Mutational analysis of a nanobody against zinc-binding protein A33-like

The target is zinc-binding protein A33-like from Percomorphaceae, possibly a single domain of it.

Target sequence: MKDKVHFSPVILDPNTASRCLYLSDDLTSVRNGDTEQKLPDNPERHTKYPEILGSEGFSSGKHSWEVEVGDHPDWNVGLAKESVDKDAELASPEYGYWCLLHRDGKYTNVVGETVTVQKSLQRIRVQLDYDRGEVSFYNSEDMTHIYTHRDTFTEKLLPYFGVGKSAGSTTTDIKVCQSEIRLLTSE

Starting nanobody, numbered sequentially along the chain: QVQLVETGGGLVQPGGSLRLSCTASGFTLSNFYLRWVRQAPGKGLEWLSGIDSDGGKTTYADSVKGRFTISRDNAKNTLYLQMNSLQPDDTAVYFCAAHPPYNKDDYRPRYPEAYWGQGTQVTVSS

Modelled complex:
Amino acid sequence: MKDKVHFSPVILDPNTASRCLYLSDDLTSVRNGDTEQKLPDNPERHTKYPEILGSEGFSSGKHSWEVEVGDHPDWNVGLAKESVDKDAELASPEYGYWCLLHRDGKYTNVVGETVTVQKSLQRIRVQLDYDRGEVSFYNSEDMTHIYTHRDTFTEKLLPYFGVGKSAGSTTTDIKVCQSEIRLLTSE
Amino acid sequence: QVQLVETGGGLVQPGGSLRLSCTASGFTLSNFYLRWVRQAPGKGLEWLSGIDSDGGKTTYADSVKGRFTISRDNAKNTLYLQMNSLQPDDTAVYFCAAHPPYNKDDYRPRYPEAYWGQGTQVTVSS
Repeated sequence: MKDKVHFSPVILDPNTASRCLYLSDDLTSVRNGDTEQKLPDNPERHTKYPEILGSEGFSSGKHSWEVEVGDHPDWNVGLAKESVDKDAELASPEYGYWCLLHRDGKYTNVVGETVTVQKSLQRIRVQLDYDRGEVSFYNSEDMTHIYTHRDTFTEKLLPYFGVGKSAGSTTTDIKVCQSEIRLLTSE
Repeated sequence: QVQLVETGGGLVQPGGSLRLSCTASGFTLSNFYLRWVRQAPGKGLEWLSGIDSDGGKTTYADSVKGRFTISRDNAKNTLYLQMNSLQPDDTAVYFCAAHPPYNKDDYRPRYPEAYWGQGTQVTVSS
């Protein structure tokens, strides 16, 4: 029998946010505002890319969280090592990132493989099994498996988000969900 | 026309060596982050190695570390992979990928956009 994966809701860390990312007051949603804010020069702040980390990281066990992406055309969702080089050319495993990426209806893993998804993802469940070295992505609506990264983890891992421009006027903010909405599947 | 062409594949016995080349035409590689990636029969893509624009930083997947060496010669517009101690599970099509420098004006998160070669077959068989 499979043990429950702990639901670990994410709070976004404003000290890591790039200057073009605008956060809600409760730190649960983010949008790319296209213009830079005046913010402190924290060493943990992303300055090159429109990216942000969660406030709490994981060093063991099984964790999950959910991200509402709506119809946003341009995002990265996953995990990053606490010690990443935020200026590296790629957000990929060789640089300490494990992500699912989306650009205008195309979903890819970090190697550049297209991941086929039958319906546009609205809400993504990310699952971390730290001790087995697995990061998995599911469509939260039906728990269809999308992709799993496998690696060996030796550092604290933090939720990671990349938020591109909205390609128009109708794009939803990226939201980190504070509760597990699929109550029918909750144990 | 932008093109990457891999050469140097072939049949080799276990324990043998091959040197792959990837030459760009229609553009210069000098500002690009370059990767080697392979695809074994019936498998997905496996990242192997990467090298930054001036060759100062290289990365390797654990599966090839110590056996494979990535290098580049920007004057020849060419990427190399020296492969030693080849084993049958190294049998795959080997691709090079060239990742353009990031354009900060787009305000986009990092993405593995690349020009890809068509691949060269490496077969390790006794």

Every structure here is computed, and every statement about binding is inferred from those structures without measurement.

1. The first variant applies P101→G + D105→E to CDR3 of the starting nanobody, the initial baseline. P101 has no steady target contact, and D105 only grazes target K165. The mutations are predicted to weaken binding and are not kept. Both new residues remain peripheral, while binder Y33 loses its hydrogen bond to target Y95. Glycine may loosen the loop, but its effect is not isolated.

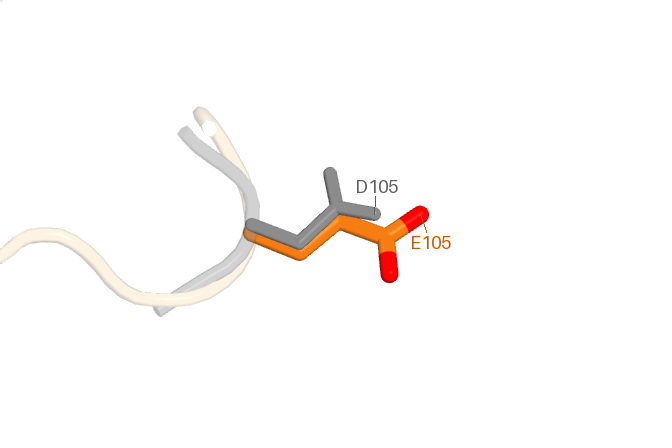
D105→E, with the old side chain gray and the new one orange; target residues, blue in close-ups, are too distant to appear here. In every panel, a dashed line is a polar contact in that particular model; the description keeps to bonds found in a majority of the models.

2. Y33→K + D105→T + P109→D + Y111→W alters CDR1 and CDR3. On the target, Y33 contacts E89, L90, E94 and Y95, D105 brushes K165, P109 rests on P50 and G162–G164, and Y111 meets L101, R103 and T108. The predicted effect is negative, so the baseline stands. In a shifted pose, K33 pairs with target E89 and W111 hydrogen-bonds to target E51 and Y160, but D109 leaves the proline's site. That site may accommodate a charge poorly.

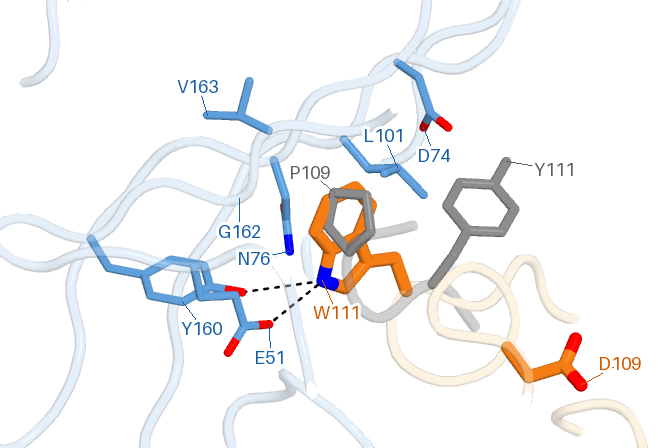
Y111→W + P109→D, with target E51, D74, N76, L101, Y160, G162 and V163.

3. P109→V + Y111→G replaces the proline lying on target P50 and G162–G164 and the tyrosine against target L101, R103 and T108. Predicted binding is essentially unchanged, and the variant is set aside. V109 reaches target D74, W75 and N76, whereas G111 makes only glancing contact. A gain at one position may offset a loss at the other.

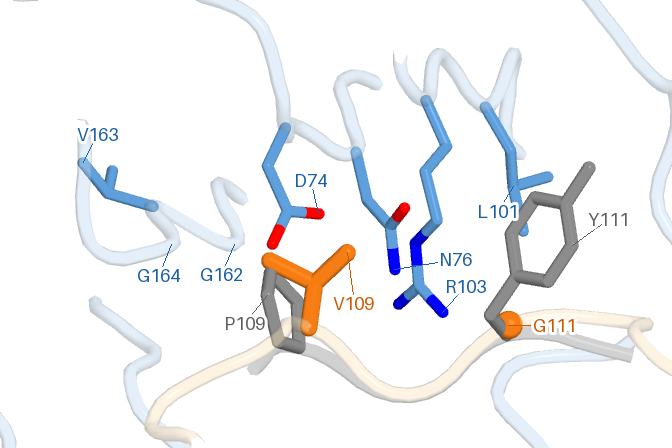
P109→V + Y111→G, with target D74, N76, L101, R103 and G162–G164.

4. Y33→A + P112→L removes a tyrosine hydrogen-bonded to target E94 and Y95 and a proline touching target L101, V110 and G112. The pair is predicted to stabilize the complex and becomes the baseline. L112 spans target L90, A91, S92, L101 and V110, A33 still meets target E89 and L90, and binder S53 gains hydrogen bonds to target E89. Leucine plausibly covers this mostly nonpolar patch more fully, although either mutation could be responsible.

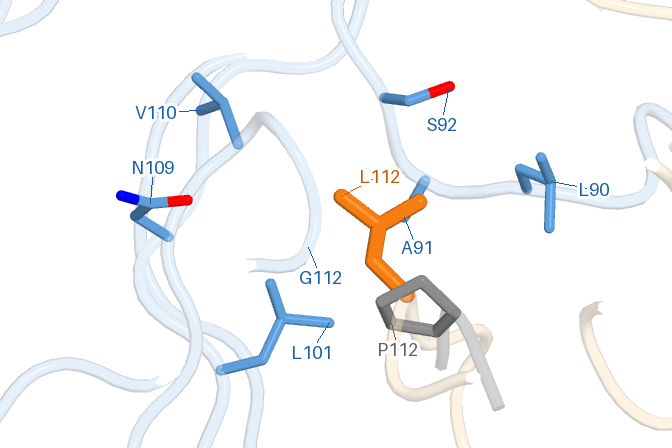
P112→L, with target L90–S92, L101, V110 and G112.

5. A33→D + L112→Y changes the alanine beside target E89 and L90 and the leucine on the target patch around L90, L101 and V110. The result is a large predicted loss, and neither mutation is retained. D33 sits near the like charge of target E89, Y112 shifts toward target V111 and G112, and binder R35 loses its hydrogen bonds to the target backbone. Repulsion and excess bulk may both contribute.

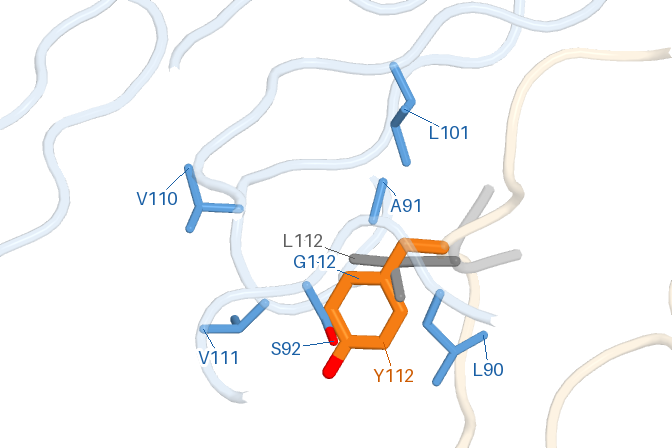
L112→Y, with target L90–S92, L101 and V110–G112.

6. R108→Y replaces a CDR3 arginine that forms a salt bridge with target D74. The modelled interaction gets weaker, and arginine stays. Tyrosine still lies against the aspartate but cannot complement its charge, which probably explains the loss.

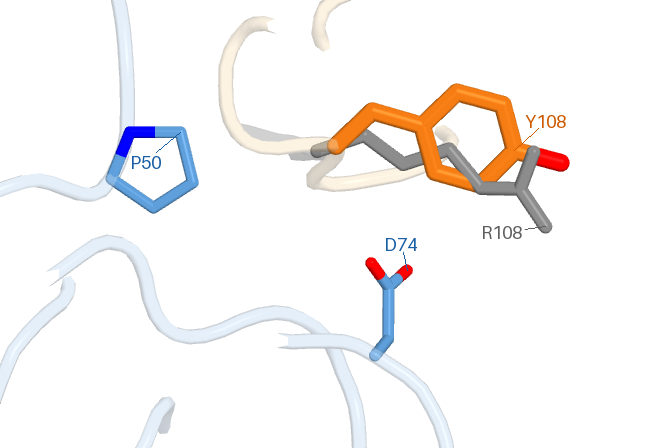
R108→Y, with target P50 and D74.

7. The next variant is N31→D + H99→N + Y107→F + L112→P. N31 in CDR1 has no steady contact, while in CDR3, H99 touches target L90, Y107 meets target C20 and K165, and L112 covers the nonpolar patch. The set is predicted to destabilize the complex greatly and is dropped. P112 no longer reaches target L90–S92, N99 scarcely meets L90, and binder A33 also loses that contact. Uncovering this target leucine is a likely cause, though no single mutation can be blamed.

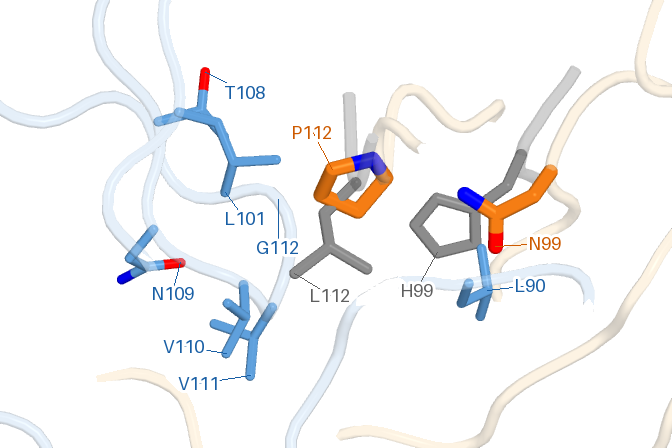
L112→P + H99→N, with target L90, L101 and T108–G112.

8. Y107→R exchanges the tyrosine lying against target C20 and K165. The predicted effect is neutral, leaving the baseline in place. Arginine keeps both contacts and adds a hydrogen bond from its backbone to target N32, suggesting that an aromatic ring is not required here.

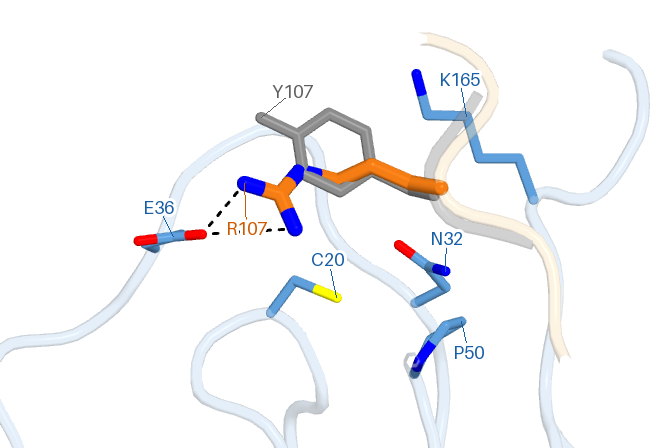
Y107→R, with target C20, N32, E36, P50 and K165.

9. D52→H changes a CDR2 aspartate that only skims target E89 and Y95. The modelled interaction is about as strong as before, and the mutation is not adopted. Histidine fits against target A88, E89 and Y95, hydrogen-bonding to Y95 and the E89 backbone, while binder L112 loses target A91. The contacts do not explain why this fuller engagement brings no benefit.

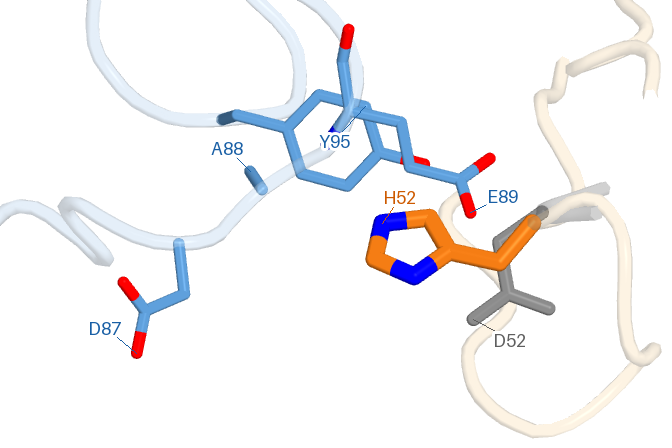
D52→H, with target D87, A88, E89 and Y95.

10. A33→E + K104→G + P109→V + Y111→G spans CDR1 and CDR3. In the baseline, A33 touches target E89 and L90, K104 has no steady partner, P109 rests on target P50 and G162–G164, and Y111 meets target R103. The predicted effect is strongly negative, and the variant is discarded. It cannot be placed reliably on the target, so its contacts are unknown. Since P109→V + Y111→G is neutral on the earlier baseline, repulsion between E33 and target E89 or added flexibility from G104 are plausible causes.

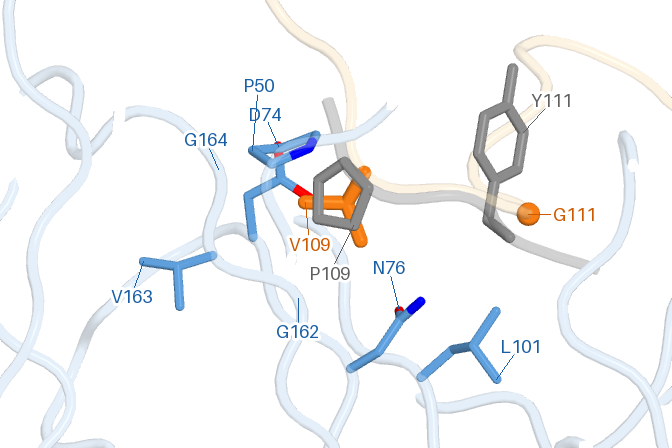
P109→V + Y111→G, with target P50, D74, N76, L101 and G162–G164.

11. P109→V alone replaces the proline on target P50 and G162–G164, whose backbone hydrogen-bonds to target R103. The mutation is predicted to strengthen binding and joins the baseline. Valine keeps that bond and the contacts with target G162 and V163, and adds target D74, W75 and N76. Its compact, branched shape appears to suit the site, which supports the idea that Y111→G cancels a gain in variant 3.

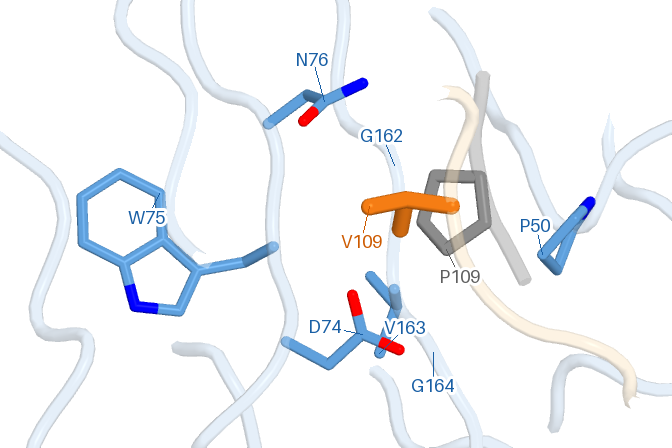
P109→V, with target P50, D74–N76 and G162–G164.

12. R35→Y replaces a CDR1 arginine that touches target L90 and V111, forms a salt bridge with target E94 and hydrogen-bonds to the target V110 backbone. The modelled interaction gets much weaker, so R35 remains. Tyrosine retains only the L90 contact. Losing the charge pair and the hydrogen bond is the likely reason.

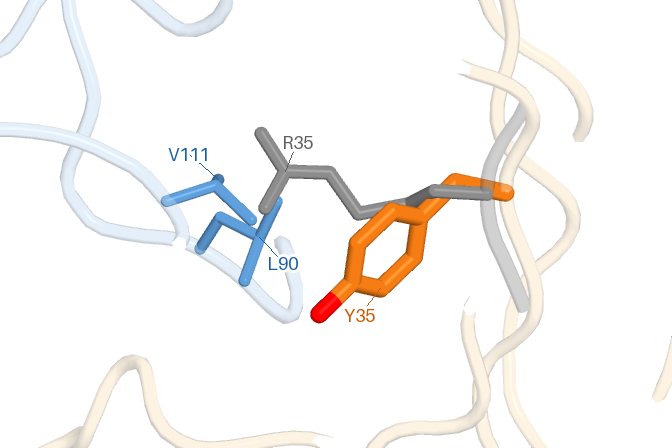
R35→Y, with target L90 and V111 and the old binder superimposed on the new pose.

13. A33→R + Y107→I + V109→L + R110→I comes next. A33 borders target E89 and L90, Y107 contacts target C20, N32, E36 and K165, and V109 sits against target D74–N76. R110 lies among target Y49, L90, A91 and Y97 and forms a salt bridge with target E51. A large predicted loss leaves the baseline unchanged. No dependable pose emerges. Isoleucine cannot reproduce the polar interactions of R110, a plausible cause that is inseparable from the other mutations.

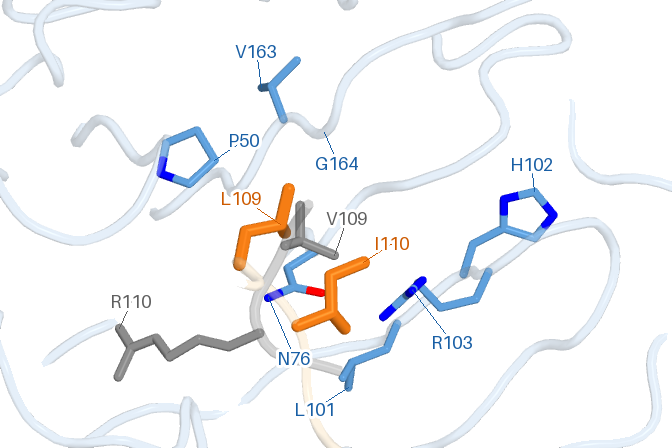
V109→L + R110→I, with target P50, N76, L101–R103, V163 and G164.

14. V109→R exchanges the valine lying between target D74–N76 and G162–V163. It is predicted to weaken binding sharply, and valine is kept. Arginine leaves the site and merely brushes target R103, while the backbones of binder Y107 and R110 lose hydrogen bonds to target K165 and N76, respectively. The long, charged side chain probably does not fit and displaces the loop.

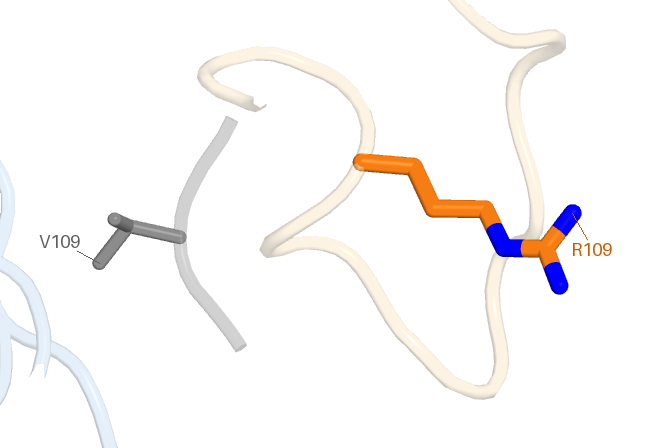
V109→R, with the old binder superimposed on the new pose and no target residue near enough to draw.

15. S53→G removes a CDR2 serine that hydrogen-bonds to target E89 through both backbone and side chain. This is predicted to destabilize the complex and is not carried forward. Glycine preserves only the backbone bond, suggesting that the serine hydroxyl makes a useful contribution.

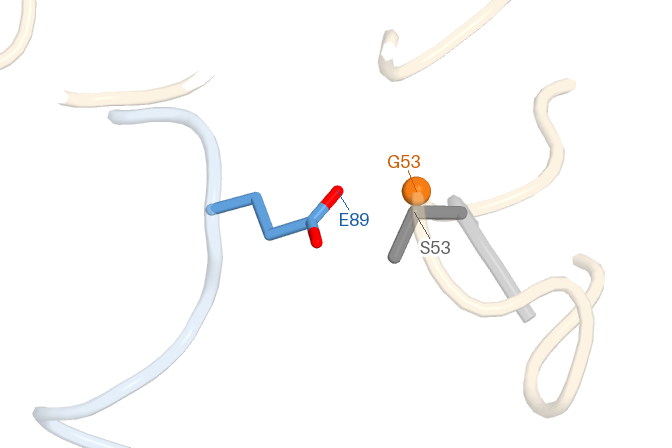
S53→G, with target E89.

16. D52→H + T58→K + P101→V + Y111→F alters CDR2 and CDR3. D52 skims target E89 and Y95, and T58 and P101 lack steady contacts. Y111 lies on target L101–R103 and hydrogen-bonds to target T108 and the K106 backbone. The modelled interaction gets stronger, making this variant the baseline. H52 and V101 both meet target E89, and F111 keeps the ring's site without the hydrogen bonds. K58 makes no steady contact, but neighbouring K57 gains a salt bridge to target D85. Because D52→H alone is neutral on an earlier baseline, the gain probably involves the other mutations or their combination with it.

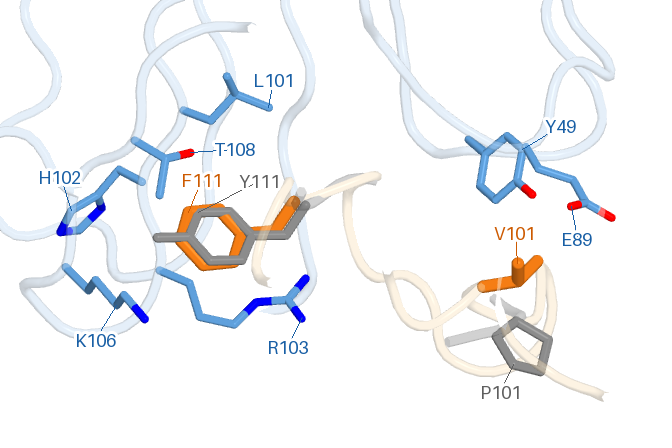
Y111→F + P101→V, with target Y49, E89, L101–R103, K106 and T108.

17. In A33→S + H99→V + Y102→E + Y107→R, the outgoing A33 and H99 touch target L90, Y102 hydrogen-bonds to target Y49 and R103, and Y107 lies along target C20, D34 and E36. There is no clear predicted gain or loss, and the baseline holds. S33 hydrogen-bonds to target E89, V99 keeps target L90, and E102 forms a salt bridge with target R103. These may be offset by R107 approaching the like charge of target K165 and by binder L112 losing target L90.

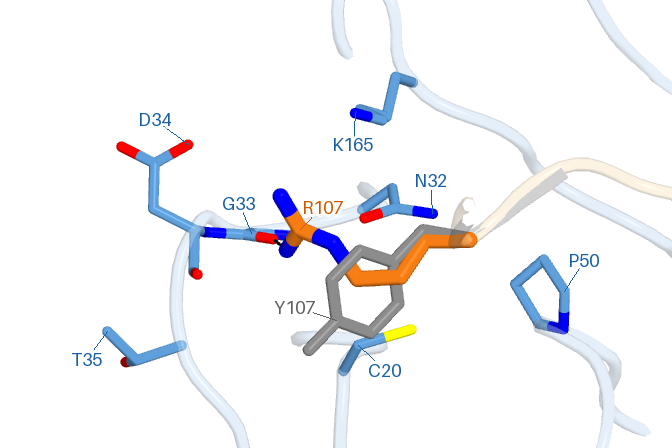
Y107→R, with target C20, N32–T35, P50 and K165.

18. L112→F replaces the leucine against target L90, L101 and V110. The outcome is a predicted loss, so leucine stays. Phenylalanine keeps those partners and adds target A91 and S92, so the contacts alone do not explain the result. An aromatic ring may be too bulky or rigid here, consistent with variant 5.

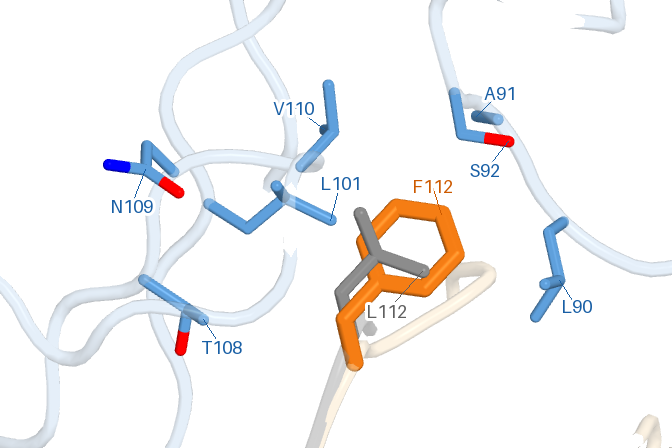
L112→F, with target L90–S92, L101 and T108–V110.

The best design is variant 16, which carries Y33→A + D52→H + T58→K + P101→V + P109→V + Y111→F + P112→L. Its interface is modelled with confidence, and it is predicted to bind far more strongly than the starting nanobody.

Final sequence: QVQLVETGGGLVQPGGSLRLSCTASGFTLSNFALRWVRQAPGKGLEWLSGIHSDGGKKTYADSVKGRFTISRDNAKNTLYLQMNSLQPDDTAVYFCAAHPVYNKDDYRVRFLEAYWGQGTQVTVSS

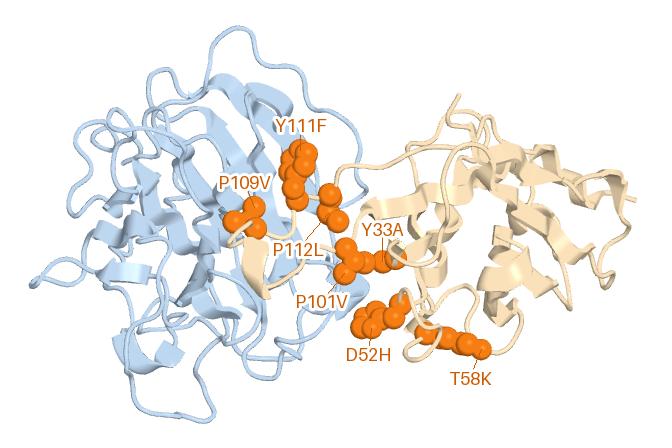
The whole final complex, with the target pale blue, the binder pale orange and side chains that differ from the start as orange spheres.

The predictions favor a binder whose CDR3 presents closely fitting nonpolar side chains around an arginine. Valine suits position 109, between target D74–N76 and G162–V163, and leucine suits 112, on target L90, L101 and V110. Tyrosine or phenylalanine at 111 covers target L101–R103. R110 pairs with target E51 and appears central, although it is never mutated alone.

Around this core, single mutations support arginine at 35 for target E94, serine at 53 for target E89, and arginine over tyrosine at 108. The best design also has a small, neutral residue at 33, while position 107 accepts tyrosine or arginine. The predictions disfavor charge at 109, aromatic rings at 112 and, on evidence from combined mutations only, acidic residues at 33 or a return to proline at 112. Added contacts alone do not reliably strengthen predicted binding, so side-chain size and charge need to match each site.